A binder for this site on the NifU family protein from Actinomycetota had to cover exposed hydrophobic side chains, spread over helices and a loop, while accommodating the hydroxyl groups and mostly acidic charges around them. Every structure and binding effect described here was computed, and none was measured in an experiment.

Target sequence: MSGRRQPDIESVVSALHPFSSGLEADGYTLQVGLADGEGLCVEIVAGPEACEDCLIPKEMFTQMIVSTLDSKGLAFERVTLVYPNDRN

Starting antibody Fv, numbered sequentially along each chain: VH: EVKLVESGGGLVKPGGSLKLSCAASGFNIDYYFMSWIRQTPEKRLEWVATILPDGSFQYYPDSVKGRFTISKDNARNTLYLQMSSLRSGDTALYYCTRKPILRPGFDVWGQGTTVTVSS VL: DVLMTQTPLSLPVSLGDQASISCRSSQSLLDSDGNTYLEWYLQKPGQSPKLLIYKASKRASGVPDRFSGSGSGTDFTLKISRVEAEDLGVYYCFQGRHLKPTFGSGTKLEIK

Folding the sequences together gives this model.
């Protein structure tokens, strides 16, 4: 990894807390992990009480996540957002 | 009770400046997208500005970009719109609105504050 | 920016009539998650806009079943099966699919 270090997961979780707090009210959990190629994966996990129709456009939410991370110096070269329905 | 109250509207000459305020009560603005939406005398609705829950990013349509600035004060639970270089086309009723992160729609609107730009 | 075109701009009706309002977007409102992010709002006189329909066809809480939305992609329709006096006002389509949200020009539903 020449010339660059990735932010740690704990810093990312802390930076995304406003989103994770808002998601929790609707029965969703936000999870983060590192992806191949030094990217970030953000997964939205539907809990048992998740609101069936409570989702916004993925592209829009992805841009908002990226903007939040950039503002806190936690930039990644790639951020992938995974919705619960993506696995169908 | 969830409530938004706008203030700071008035009559202003072209090229002038004005700062609108929106006091929120009954909820924490840090957990929502906060926006300004205006309604023109012709009854058109126009989105004007949005600020992200953590305040890190703001975005605008081209019609106001560079002239308007959305901001907020988390300690006072208050949203602002700083307007400059005002034009007659900016005459409108300005609504403060709340948008949940995941739920559809702007679910809370204030009563609006009127801005009139005339020579 | 995504242009939202509504027709008609004014729709005079008698109470009990069917009403149909069209909205066309300059870009697709379909997302990769399979949803179409088109909304309809009603603004009654002296009130702020209220959400009627989201995701093109889903009624918001408390909205009577005489309201129905349809369409996909770029062409959308709101239908009212039997117009009542409380339905009068200005209807707006709205897209929230793209980062910069936009409203249609509005359709005034009014008595003949």

The first mutant carried heavy-chain Y31N in CDR-H1, where the tyrosine had rested on target Pro18 and Ser21. It was predicted to bind about as strongly as the start, which remained the working design. The asparagine hydrogen-bonded to target Ser21 and touched Gly22, so a polar contact may have compensated for the lost ring.

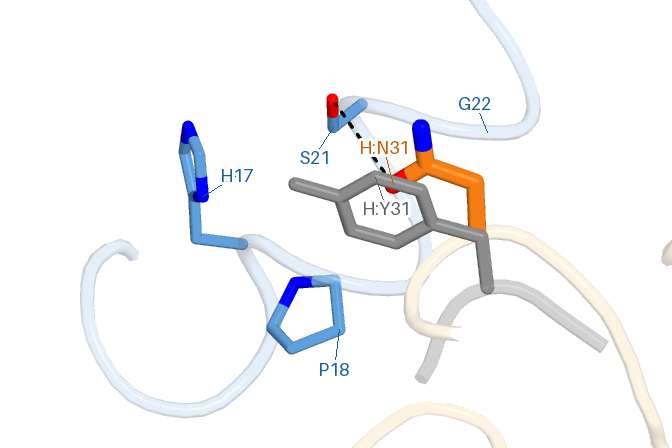
Heavy-chain Y31N, with the old side chain in gray, the new one in orange, and target His17, Pro18, Ser21 and Gly22 in blue. Dashes in these pictures mark polar contacts in a single prediction; a bond that most other predictions lack is treated as absent in the text.

Heavy-chain S56N in CDR-H2 came with light-chain Y37H in CDR-L1. The serine had hydrogen-bonded to target Thr68, and the tyrosine had covered target Ile56 and Pro57. Predicted binding improved, and both edits entered the working design. The asparagine only grazed target Ser71 and Lys72, while the histidine kept the tyrosine's partners. Heavy-chain Ile101 and Leu102 gained contacts with target Leu23 and Ile56, respectively, suggesting that CDR-H3 sat better, although neither edit could be credited alone.

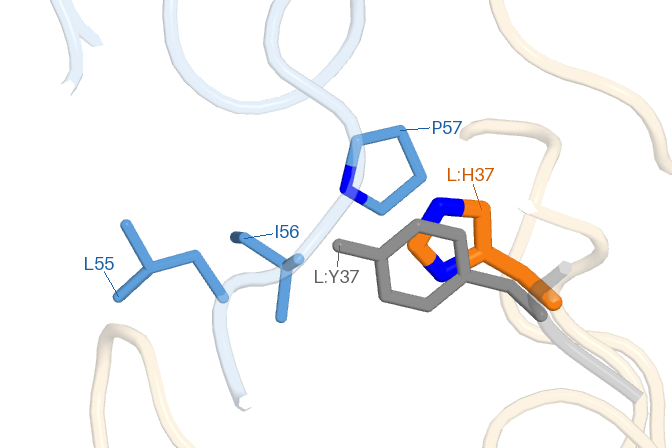
Light-chain Y37H beside target Leu55, Ile56 and Pro57.

Heavy-chain F57Q replaced a CDR-H2 ring that had leaned on target Ser67. The modelled hold on the target was stronger, and the edit was kept. Glutamine preserved that contact and hydrogen-bonded to target Thr68 and the Met64 backbone, while heavy-chain Asp54 also bonded to target Thr68. An amide probably suited this hydroxyl-bearing stretch of helix because it could donate and accept hydrogen bonds that phenylalanine could not.

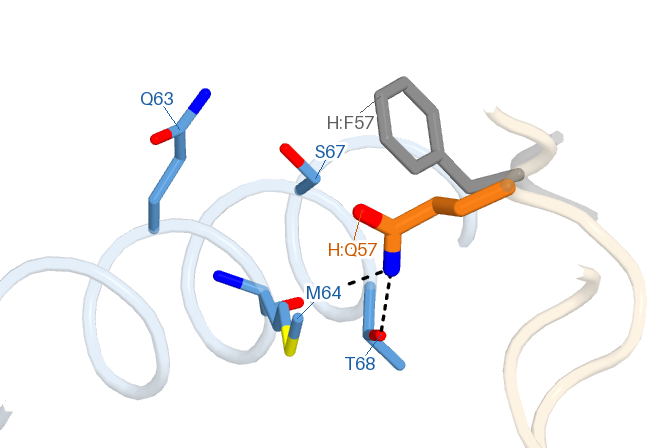
Heavy-chain F57Q beside target Gln63, Met64, Ser67 and Thr68.

The next mutant combined heavy-chain Q57F/L102F with light-chain D33N. The glutamine had made the bonds just described, and the CDR-H3 leucine had nestled among target Leu23, Ile44, Leu55, Ile56 and Phe61. The CDR-L1 aspartate had paired with target Lys58 while lying near the like charge of Asp86. Predicted affinity fell sharply, and the edits were dropped. Heavy-chain Phe102 reached target Tyr28 and Tyr83 but lost Leu55, and light-chain Asn33 bonded to target Asp86. Losing the glutamine's hydrogen bonds probably contributed, so the larger ring in the pocket could not be judged separately.

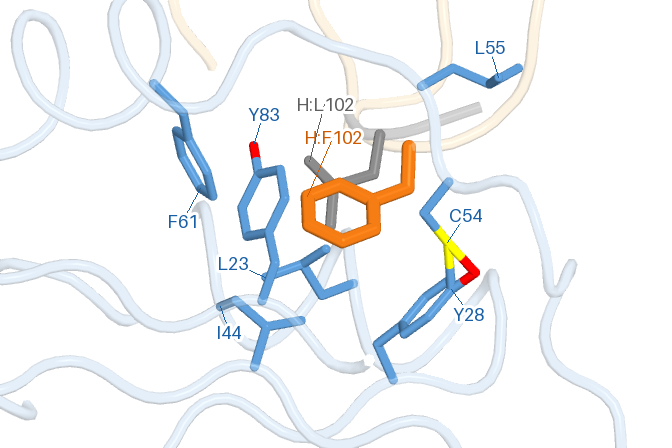
Heavy-chain L102F among target Leu23, Tyr28, Ile44, Leu55, Phe61 and Tyr83.

Heavy-chain P53S/D54H changed a CDR-H2 proline that had lain against target Pro18 and Phe19, and the aspartate bonded to target Thr68. This mutant was expected to bind far less avidly than the working design. Both new residues touched target Pro18, but the Phe19 contact and the aspartate's bond were gone. Those losses, perhaps with a loop loosened by removing proline, could explain the decline.

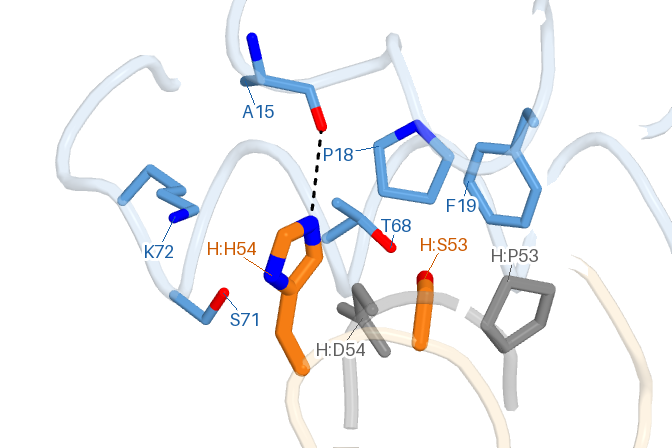
Heavy-chain P53S/D54H near target Pro18, Phe19 and Thr68.

Light-chain L30E/H37Y altered a CDR-L1 leucine with no lasting target contact and the histidine over target Ile56 and Pro57. The mutant was predicted to bind about equally well and was not adopted. The glutamate found no partner, and tyrosine covered the same residues as histidine. The salt bridge from light-chain Asp33 to target Lys58 disappeared, suggesting that it was dispensable here.

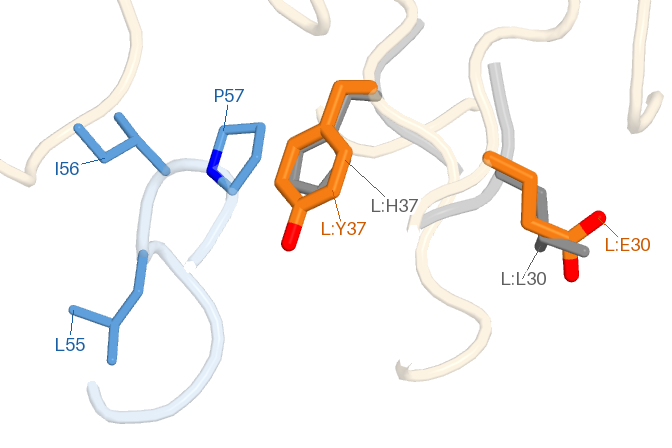
Light-chain L30E/H37Y with target Leu55, Ile56 and Pro57.

Heavy-chain I101V was tried with light-chain N35D/H98F. The CDR-H3 isoleucine had touched target Phe19, Gly22, Leu23 and Phe61, the CDR-L1 asparagine had lacked a stable partner, and the CDR-L3 histidine had brushed target Met60. This mutant was predicted to bind more strongly and became the working design. Valine retained target Leu23 and Phe61, and neither light-chain replacement added a contact. Nearby, heavy-chain Arg103 gained target Tyr28 and light-chain Leu99 gained target Met60, so the benefit may have come from neighbors settling, with no single edit identifiable as the cause.

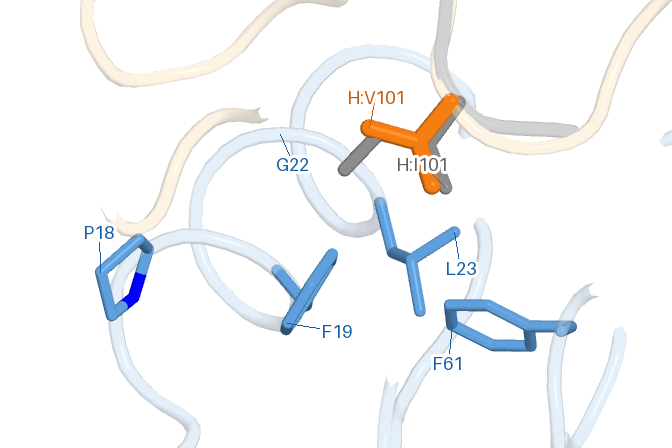
Heavy-chain I101V beside target Phe19, Gly22, Leu23 and Phe61.

Heavy-chain D30N/D54H/L102T replaced a CDR-H1 aspartate skimming target Pro18, the aspartate bonded to target Thr68, and the leucine in the hydrophobic pocket. Computed binding was greatly impaired. The asparagine made no steady contact, the histidine met target Pro18, and heavy-chain Gln57 traded its hydrogen bonds for one to target Ser67. Threonine bonded to target Asp26 but lost Ile44, Ile56 and Phe61. A short polar side chain probably underfilled the pocket, though the disturbed CDR-H2 bonds may also have mattered.

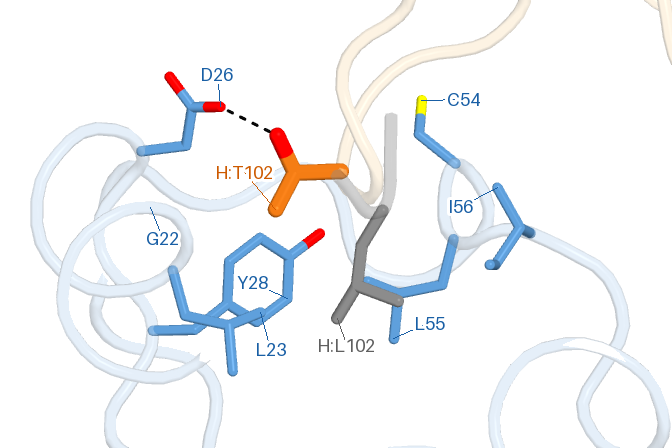
Heavy-chain L102T among target Leu23, Asp26, Tyr28, Leu55 and Ile56.

Light-chain G96S/L99F lay in CDR-L3, where the glycine had skirted target Pro57 and Met60 and the leucine had rested on target Met60 and Met64. The modelled hold was essentially unchanged, and the working design stood. Serine remained marginal, while phenylalanine kept both methionines and added target Gln63. Light-chain Ser32 also bonded to target Glu59. This patch apparently had room for a ring without rewarding it.

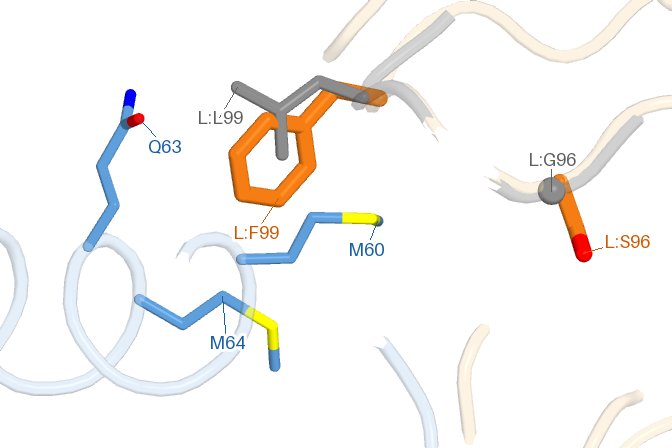
Light-chain G96S/L99F near target Met60, Gln63 and Met64.

Heavy-chain Y31N was then paired with light-chain H37Y. The tyrosine had by now spanned target His17, Pro18, Ser21 and Gly22, and the histidine still covered target Ile56 and Pro57. Predicted affinity decreased steeply. The asparagine scarcely reached target Ser21, the new tyrosine kept the histidine's partners, and heavy-chain Asp54 and Gln57 lost their bonds to target Thr68 and Met64, respectively. Both edits had been tolerated in other mutants, so the cost probably depended on their combination or on the changed background.

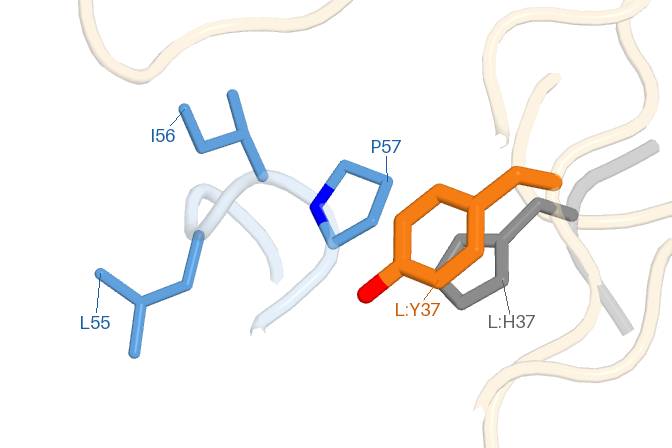
Light-chain H37Y against target Leu55, Ile56 and Pro57.

Light-chain H37Y/L99F revisited the histidine on target Ile56 and Pro57 and the leucine on target Met60 and Met64. The mutant was expected to bind about as well as the working design and was not retained. Both rings kept those contacts, and phenylalanine again added target Gln63. Light-chain Asp33 and Arg97 lost their salt bridges, perhaps offset by the extra packing and by that aspartate no longer lying near target Asp86.

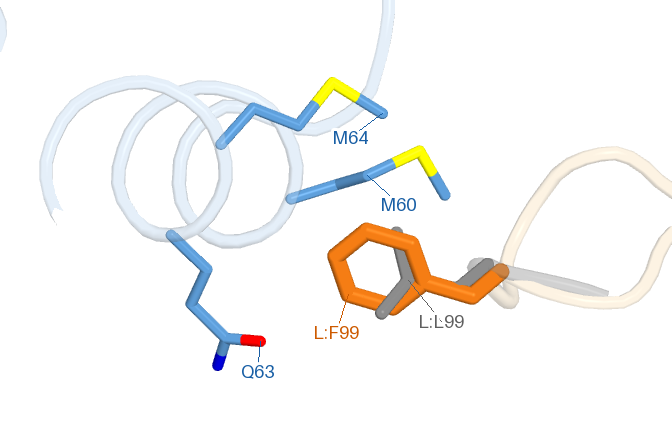
Light-chain L99F beside target Met60, Gln63 and Met64.

Light-chain D31L/D33G/Y54T removed two CDR-L1 aspartates, one grazing target Pro57 and the other paired with target Lys58, along with a framework tyrosine that had bonded to target Asp53 and touched Cys54. Against the working design, it was predicted to bind far worse. The complex could not be modelled reliably, leaving no contacts to explain the result.

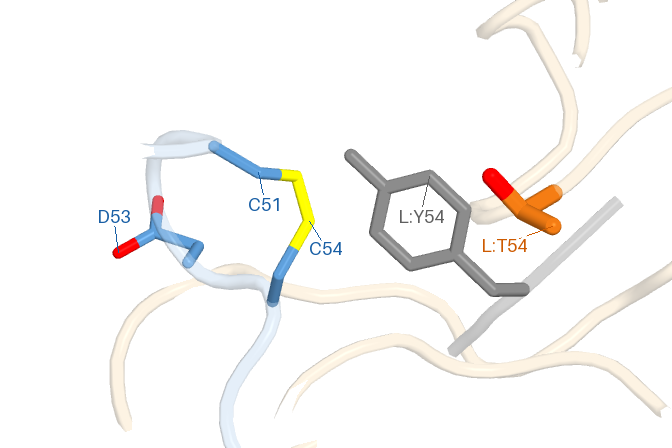
Light-chain Y54T with target Cys51, Asp53 and Cys54.

Light-chain H37Y/K100Y changed the histidine over target Ile56 and Pro57 and a CDR-L3 lysine without a regular target partner. The mutant was predicted to bind much more weakly. Light-chain Tyr37 added hydrogen bonds to the target backbone at Leu55 and Ile56, while light-chain Tyr100 made no lasting contact. Across the interface, heavy-chain Tyr31, Pro53 and Asp54 each lost an interaction. The binder may have shifted toward the target loop at the expense of the helices, but the contacts did not clearly explain so large a drop.

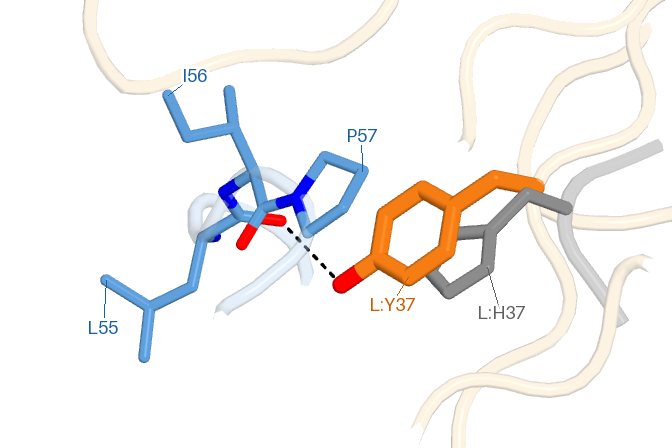
Light-chain H37Y alongside target Leu55, Ile56 and Pro57.

Heavy-chain Y31W/R103Y accompanied light-chain G96R. The tyrosine had covered the target helix around Pro18 and Ser21, the CDR-H3 arginine had formed a salt bridge with target Asp26 and touched Tyr28 and Cys54, and the glycine had lain near target Pro57 and Met60. Predicted binding was severely impaired, and no dependable arrangement of the complex emerged. Crowding or loss of the salt bridge was plausible, but neither could be checked.

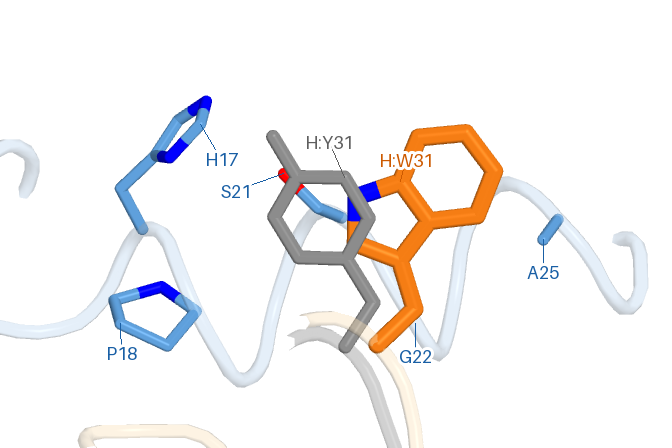
Heavy-chain Y31W with target His17, Pro18, Ser21, Gly22 and Ala25.

Heavy-chain V101I/P104F came with light-chain H37L. The valine had touched target Leu23 and Phe61, the CDR-H3 proline target Cys54, and the histidine target Ile56 and Pro57. The modelled hold was much weaker. Isoleucine exchanged target Leu23 for Phe19 and Gly22, phenylalanine added target Leu55, and leucine kept only target Pro57. Heavy-chain Leu102 lost target Ile44, and heavy-chain Arg103 no longer packed against target Asp26 and Tyr28, suggesting that added bulk displaced CDR-H3, though the edits were not separated.

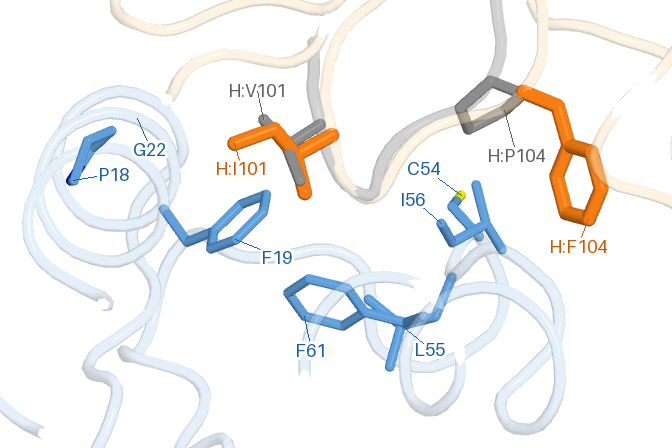
Heavy-chain V101I/P104F among target Phe19, Gly22, Cys54, Leu55 and Phe61.

The best design overall carried heavy-chain S56N/F57Q/I101V and light-chain N35D/Y37H/H98F. It was predicted to bind far better than the start, with a confidently modelled interface.

Final sequence: VH: EVKLVESGGGLVKPGGSLKLSCAASGFNIDYYFMSWIRQTPEKRLEWVATILPDGNQQYYPDSVKGRFTISKDNARNTLYLQMSSLRSGDTALYYCTRKPVLRPGFDVWGQGTTVTVSS VL: DVLMTQTPLSLPVSLGDQASISCRSSQSLLDSDGDTHLEWYLQKPGQSPKLLIYKASKRASGVPDRFSGSGSGTDFTLKISRVEAEDLGVYYCFQGRFLKPTFGSGTKLEIK

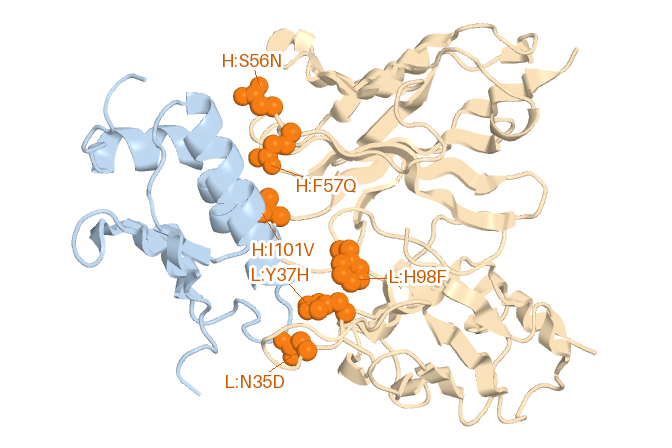
The whole final complex, with the target in pale blue, the binder in pale orange, and side chains that differ from the start as orange spheres.

The predictions favored a compact aliphatic CDR-H3 tip, with heavy-chain Val101 and Leu102 against target Leu23 and Phe61, and heavy-chain Arg103 answering target Asp26. Along the target helix bearing Met64 and Thr68, they favored hydrogen-bonding side chains at heavy-chain Asp54 and Gln57, the glutamine being the only improvement traced to a single edit. Heavy-chain Tyr31 and Pro53 supplied ring surfaces around target Pro18. Light-chain Tyr54, Lys55 and Lys58 offered a hydroxyl and positive charges to the target loop at Asp53. Light-chain position 99 accepted leucine or phenylalanine over the target's methionines, while histidine was the safer ring at light-chain position 37, where tyrosine was tolerated only in some combinations.

The predictions disfavored mutants that enlarged the CDR-H3 tip or made it polar, put histidine at heavy-chain position 54, or removed polar partners of target Asp26 and Asp53. Each of those warnings came from combined edits. New contacts alone did not assure better predicted binding, especially when the pocket packing or the CDR-H2 hydrogen bonds gave way.